Reshaping a minibinder against BioD

The surface this binder covers is a patch of loops and neighbouring helix, where leucines and exposed backbone sit among positively charged side chains. It belongs to BioD, the ATP-dependent dethiobiotin synthetase of Lysinibacillus sphaericus.

The target sequence is: MQHFWVVGTDTDVGKTFVTTLLMRNLQKQGVRVTPYKPVQTGEVYDGEQAYYFDTAMYEKYSLQLLDRENLNGYSFKEAASPHFAAQLEGQQIDTQQLLKQMQLLQQTWDVVICEGAGGLFVPLDACGETTLLDVIVESKLPVVVVTRTALGTINHTLLTLEALTTRKIEVLGLVFNGDMGSRMEQDNIQTILQYYTLPYMTIPKLEELSDINEYAITGTSLFERLIRRETSIN

The starting design is a helical minibinder of 68 residues: SEEEDRRIRFENLKSDLRKAYRALRAAGNTDPAAREKALKAIARIMEYYGEYLSEEELQRGVEEVLAE

Folding the sequences together gives this model.
Amino acid sequence: MQHFWVVGTDTDVGKTFVTTLLMRNLQKQGVRVTPYKPVQTGEVYDGEQAYYFDTAMYEKYSLQLLDRENLNGYSFKEAASPHFAAQLEGQQIDTQQLLKQMQLLQQTWDVVICEGAGGLFVPLDACGETTLLDVIVESKLPVVVVTRTALGTINHTLLTLEALTTRKIEVLGLVFNGDMGSRMEQDNIQTILQYYTLPYMTIPKLEELSDINEYAITGTSLFERLIRRETSIN
Amino acid sequence: SEEEDRRIRFENLKSDLRKAYRALRAAGNTDPAAREKALKAIARIMEYYGEYLSEEELQRGVEEVLAE
């Protein structure tokens, strides 16, 4: 089994939801899995406590005790691009520290699911010299791409896949999130797969976050690839 | 299902406890910082799994690990 990134074609395509689903379903297979969010932005206040949506989702739905202090590298209060959120707090994102933390997690956990922020070309410093995509390249980990099925998804998905393929990043497969089952959406999915023949799964639009507790993704071509091992493990 | 999740959590409780008790034994009385860290880990493990497992299940998990 491999450590991997969950990346998106855009902000709000459901990366955290998909990461949490993958975590739970792998954990149900007896795999020790930790998610990792290198940079999270946008502190949320529920009237009593401050929290971050992404790491709160991980802890809420995990079947395993997670190491809370190693679920993320940076947490910034402002809901903004990472470089600007860091700037507002007088900090700089040290990408080498992120990579070291990811490497340490890989020594402890069977699978580390690194969740991206926004799309791929997300600046991490004020001068724009380093992006999230650069961290993905340096990590040498493959990616799972989360995308939508609605109008516009073909363009966004193909641009994302081209950026990854050009940089020789292995794409493990696609997650089509929020599918309403329409003919247009089915055509969008098939059109993308004609350009890139990849393992995939389709997740219907779910009504509640608590549906994570009961939703199973076993049997999809992508999930079967994620649980497959190339070396024997006893 | 909730029953399957509960069973998985019980096995994970024992796995985490094995690691923490091993660390506690290795620290002995000669490394107070390592001992304190191991005790805090055990407390965190019991707190976390206690949200999902009964007190009887938690007790059984501890007993099974210590009997190994």

All structures here are computed, and each outcome reflects a predicted interface score rather than a measured affinity.

At the start, the binder's first helix lays Asp5, Ile8 and Arg9 against target Leu63, while its second helix offers Tyr48 and Tyr49 to the same target loop, which includes Ser62 through Leu65. Each trial makes one or two changes to the binder and is compared with the running best from which it is made.

What does Ser15Asp + Tyr52Gln do? The pair scores below the starting design and is dropped. Binder Ser15 only grazes target Arg32, and Tyr52, on the second helix, has no consistent partner. An aspartate might be expected to pair with that arginine, but the changed binder cannot be placed reliably. The contacts do not explain the loss or show which change causes it.

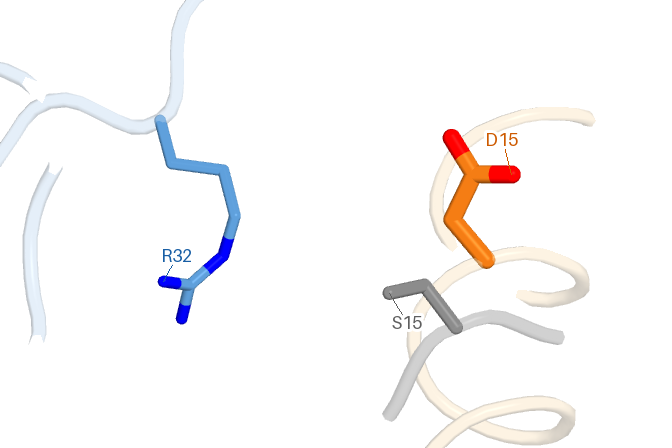
Ser15Asp beside target Arg32, with the old side chain in gray, the new one in orange and the target in blue. Dashes in these pictures mark polar contacts in a single prediction; the discussion ignores those that don't recur across predictions.

How does Arg9Ile + Tyr49Asp fare? It ranks far worse than the start. Binder Arg9 rests on target Leu63 and hydrogen bonds to the backbone of Ser62, while binder Tyr49 bonds to the backbone of target Leu65. Isoleucine has no side-chain donor, and aspartate lacks tyrosine's reach. Either change could be why the model no longer settles on a binding position.

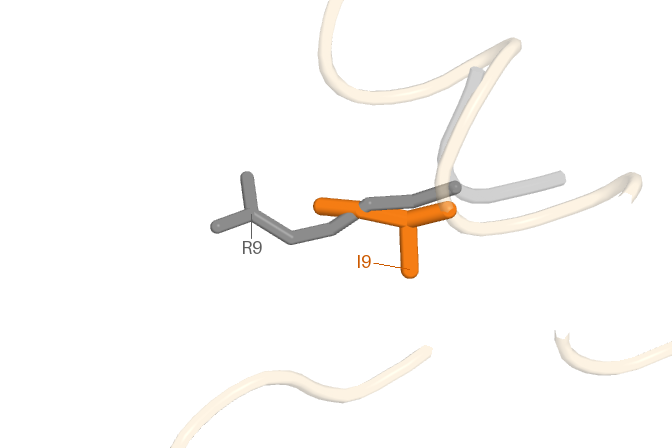
Arg9Ile, with the old binder laid onto the new pose and no target residue near enough to draw.

What about Asn12Lys? This change is predicted to weaken binding greatly, and it is discarded. Binder Asn12 hydrogen bonds to the backbone of target Leu63 and lies against Gln64. With lysine there is no dependable pose, perhaps because a long, charged side chain fits poorly so close to the loop.

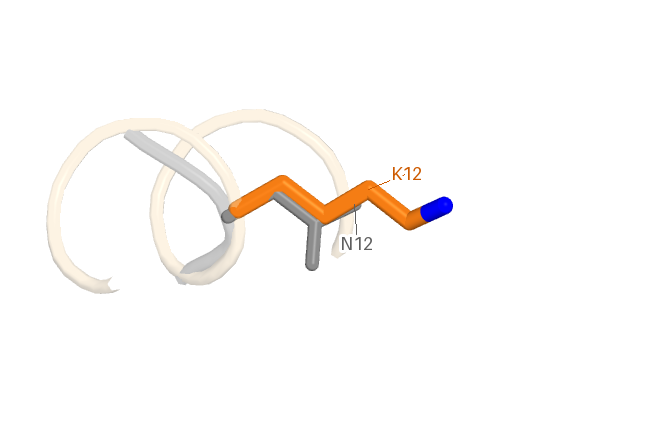
Asn12Lys, with the old binder overlaid on the new pose and no target residue within drawing range.

Where does Ile8Glu land? It is inferior to the start by the score. Binder Ile8 touches both Lys28 and Leu63 of the target, whereas glutamate keeps only Leu63. Elsewhere, binder Asp5 gains a salt bridge to target Lys28, and binder Asp16 loses its bridge to target Arg32. A leucine and the hydrocarbon stem of a lysine probably make better neighbours for a nonpolar side chain than for a carboxylate.

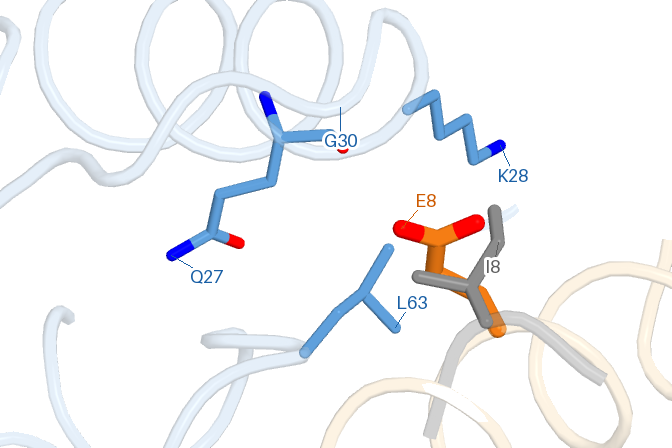
Ile8Glu among target Gln27, Lys28, Gly30 and Leu63.

What comes of Arg9Val? It scores far below the start, which remains the running best. Binder Arg9 sits near target Arg24, so removing its charge might seem helpful, yet the valine design has no trustworthy placement. As with isoleucine, a short branched side chain cannot supply the hydrogen bond to target Ser62. Arginine's reach and bonding appear to outweigh any repulsion.

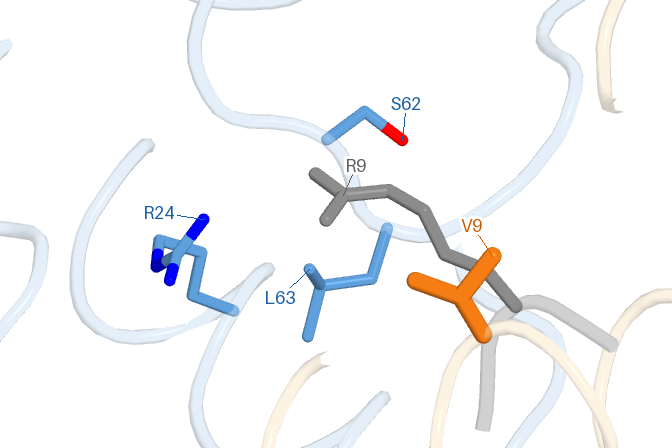
Arg9Val with target Arg24, Ser62 and Leu63.

How does Tyr48Trp compare? It ranks slightly better and becomes the running best. On the binder's second helix, the tyrosine hydrogen bonds to the backbone of target Ser62 and Gln64 and leans on Gln64 and Leu65. Tryptophan gives up those bonds but spreads across Leu63, Gln64 and Leu65. The broader ring seems to repay the loss with a little to spare.

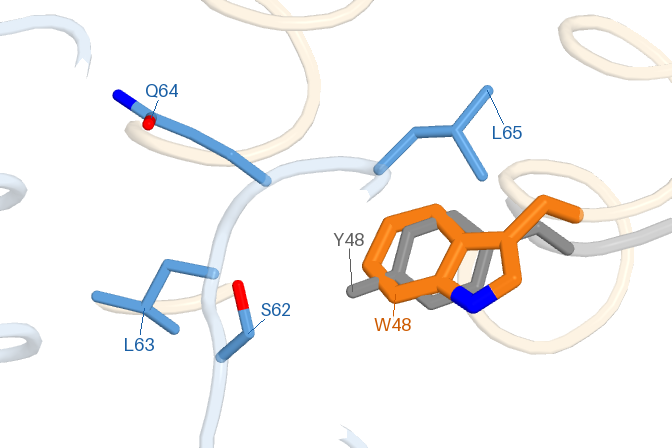
Tyr48Trp against target Ser62, Leu63, Gln64 and Leu65.

What follows from Glu11Arg + Lys19Arg? Together they are predicted to strengthen binding, and both are carried forward. On the binder's first helix, Glu11 has no lasting contact, but Arg11 reaches the backbone of target Gln27 with a hydrogen bond. Binder Arg19, like the lysine before it, lies near the positive charge of target Arg32, and now also rests against that residue. Either new contact could account for the gain.

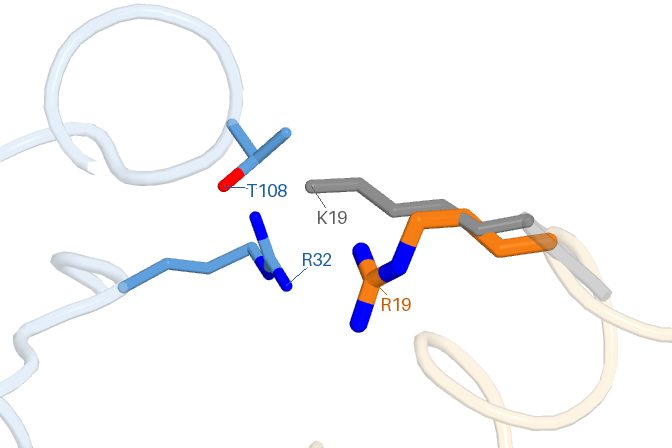
Lys19Arg with target Arg32 and Thr108.

What is the effect of Asn12Ala? The design scores above the running best and replaces it. Alanine loses the asparagine's hydrogen bond to target Leu63 and only brushes Leu63 and Gln64, so the contacts alone do not explain the gain. Given the earlier result with lysine, one reading is that space is tight here and a small residue lets the helix sit more comfortably.

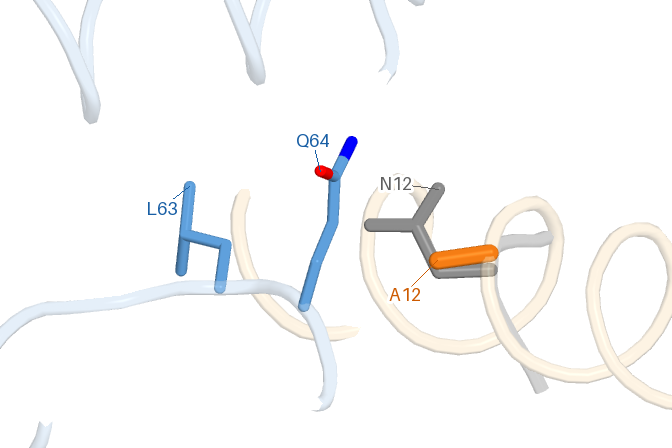
Asn12Ala next to target Leu63 and Gln64.

Where does Ser15Thr + Lys40Arg rank? It comes out about level with the running best and is not kept. Binder Thr15 makes fuller contact with target Arg32 than serine does, while position 40, on the second helix, has no steady partner either way. Binder Arg19 also gains a hydrogen bond to the backbone of target Thr108, and binder Tyr49 meets target Gln64. Extra contacts do not always lift a prediction.

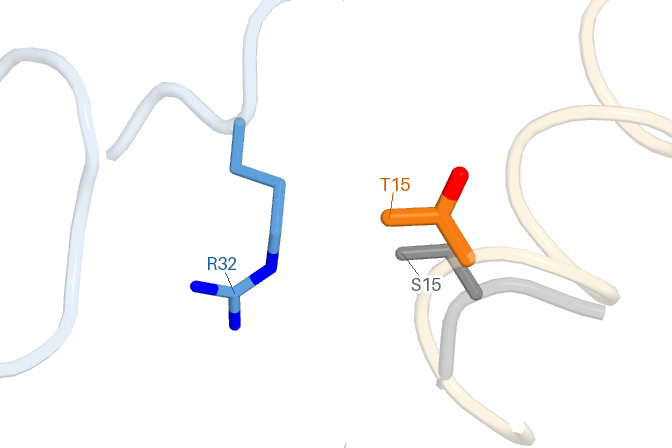
Ser15Thr beside target Arg32.

What happens with Ile8Val + Arg44Lys? The pair is slightly superior by the score, and both changes stay. Binder Val8 keeps the isoleucine's contacts with target Lys28 and Leu63. On the second helix, Lys44 lies against target Leu65, as Arg44 does in the preceding design. Both swaps trim a side chain while preserving its character, and the contacts give no clear reason for the small gain.

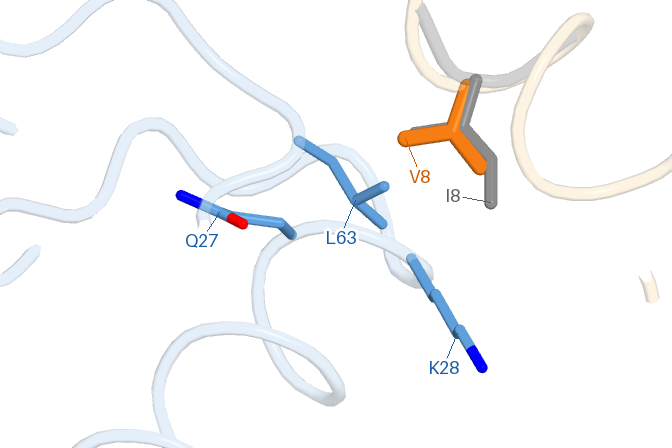
Ile8Val with target Gln27, Lys28 and Leu63.

How does the design respond to Arg19Glu + Trp48Arg? It ranks far worse, so the running best stands. Binder Arg19 rests on target Arg32, and binder Trp48 covers the target loop from Leu63 to Leu65. With both replaced, the pose is too uncertain to read. Glutamate could in principle pair with Arg32, while arginine puts a charge where a large ring meets leucines, but this trial cannot separate their effects.

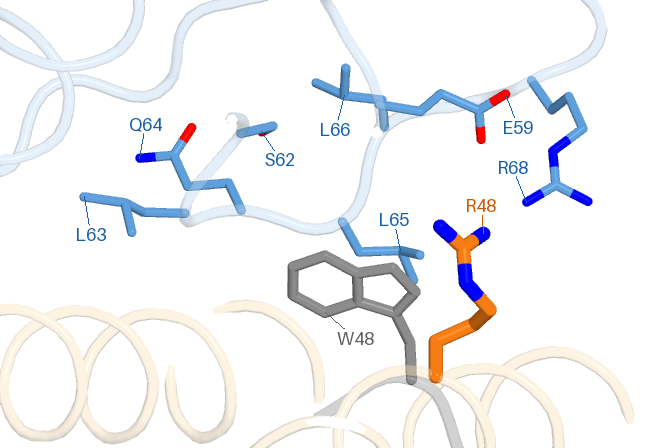
Trp48Arg with target Glu59, Ser62 through Leu66, and Arg68.

What does Arg19Asp + Lys40Arg bring? It scores below the running best and is set aside. Binder Asp19 forms a salt bridge with target Arg32, replacing the contact between two arginines, and position 40 still has no regular partner. Binder Ala12, Ser15 and Ile45 gain contacts with target Gln64, Arg32 and Leu65 respectively, but binder Arg9 loses its hydrogen bond to target Ser62. The binder may be shifting toward the new charge pair at the expense of a more useful bond, though neither change is tested alone.

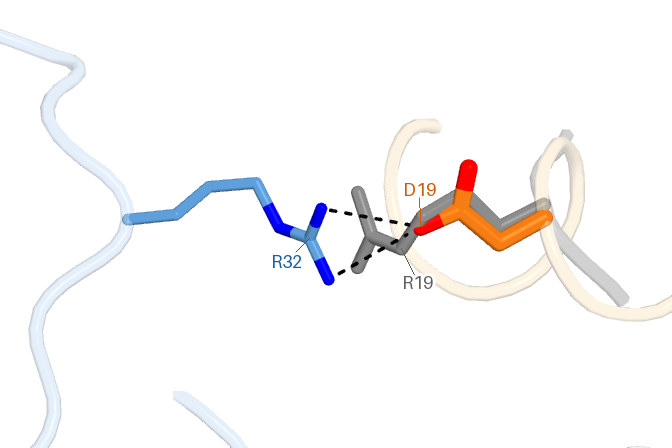
Arg19Asp beside target Arg32.

And Ser15Val + Glu57Asp? The ranking is essentially unchanged, and neither change is adopted. Binder Val15 sits against target Arg32, much as threonine does, and position 57 on the third helix makes no stable contact before or after. Binder Arg19 gains the backbone bond to target Thr108, while binder Lys44 loses touch with target Leu65. Again, fuller contact at position 15 brings no evident benefit.

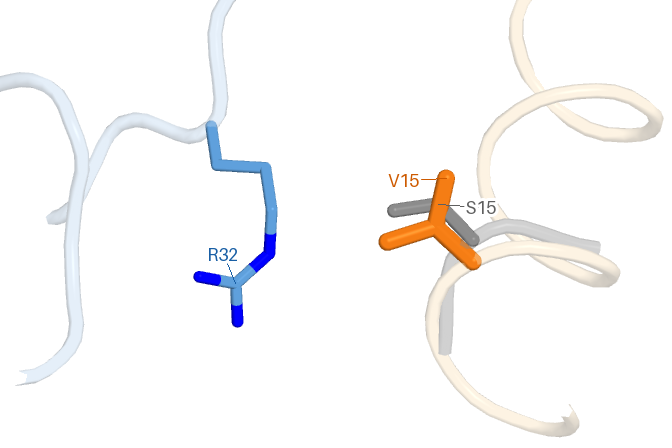
Ser15Val beside target Arg32.

What does Trp48Arg do by itself? It is predicted to weaken binding sharply and is rejected. Of the tryptophan's contacts with target Leu63, Gln64 and Leu65, arginine retains only Leu65. It forms a salt bridge with target Glu59 but also approaches the like charge of target Arg68. Elsewhere, binder Lys44 leaves target Leu65, binder Ala12 meets target Gln64, and binder Arg9 is no longer close to target Arg24. Since tyrosine and tryptophan both do much better here, the loop seems to favor an aromatic ring, and this change alone could explain the result of Arg19Glu + Trp48Arg.

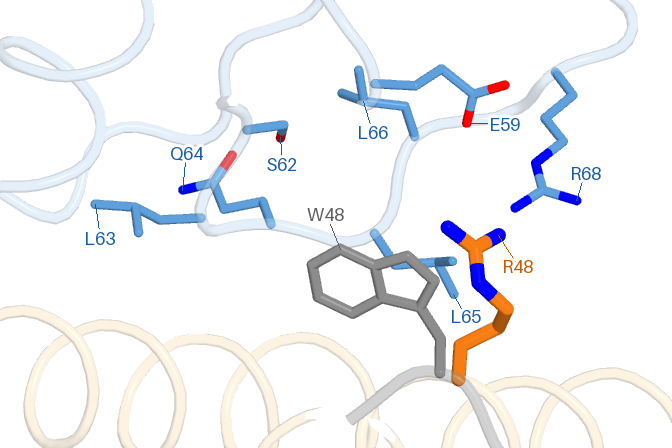
Trp48Arg among target Glu59, Ser62, Leu63, Gln64, Leu65, Leu66 and Arg68.

The overall best design carries Ile8Val + Glu11Arg + Asn12Ala + Lys19Arg + Arg44Lys + Tyr48Trp. It ranks far better than the start, and its interface is predicted with confidence.

Its sequence is: SEEEDRRVRFRALKSDLRRAYRALRAAGNTDPAAREKALKAIAKIMEWYGEYLSEEELQRGVEEVLAE

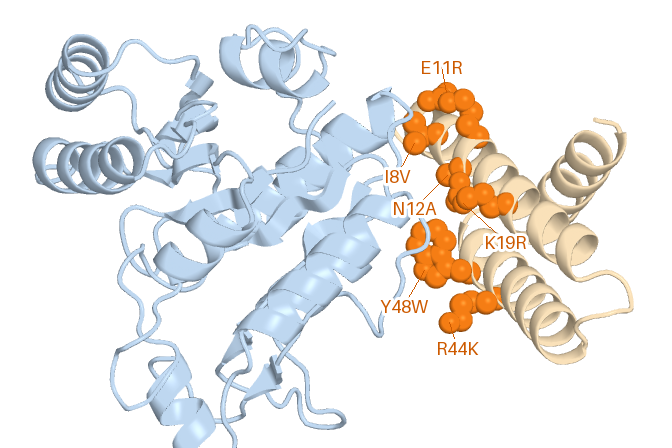
The whole final complex, with the target in pale blue, the binder in pale orange and the side chains that differ from the start as orange spheres.

Against this surface, the predictions favor a binder that covers target Leu63 and Leu65 and hydrogen bonds to the nearby backbone. On the binder, that means an aromatic ring at 48, with tryptophan slightly ahead of tyrosine, arginine at 9, a nonpolar side chain at 8 and a small one at 12. Binder Asp5, paired with target Arg24, and binder Lys44 and Tyr49, both on target Leu65, round out this core, although their separate contributions are untested.

The predictions also favor arginines at binder positions 11 and 19, taken as a pair. In the final model, the first bonds to the backbone of target Lys28 and the second lies against target Arg32. Binder position 15 accepts serine, threonine or valine about equally. The choices to avoid are glutamate at 8, short branched residues at 9, lysine at 12 and arginine at 48. Charge matching alone is a poor guide here, since every design that introduces an acid at 15 or 19, near target Arg32, ranks worse, though always with a second change alongside.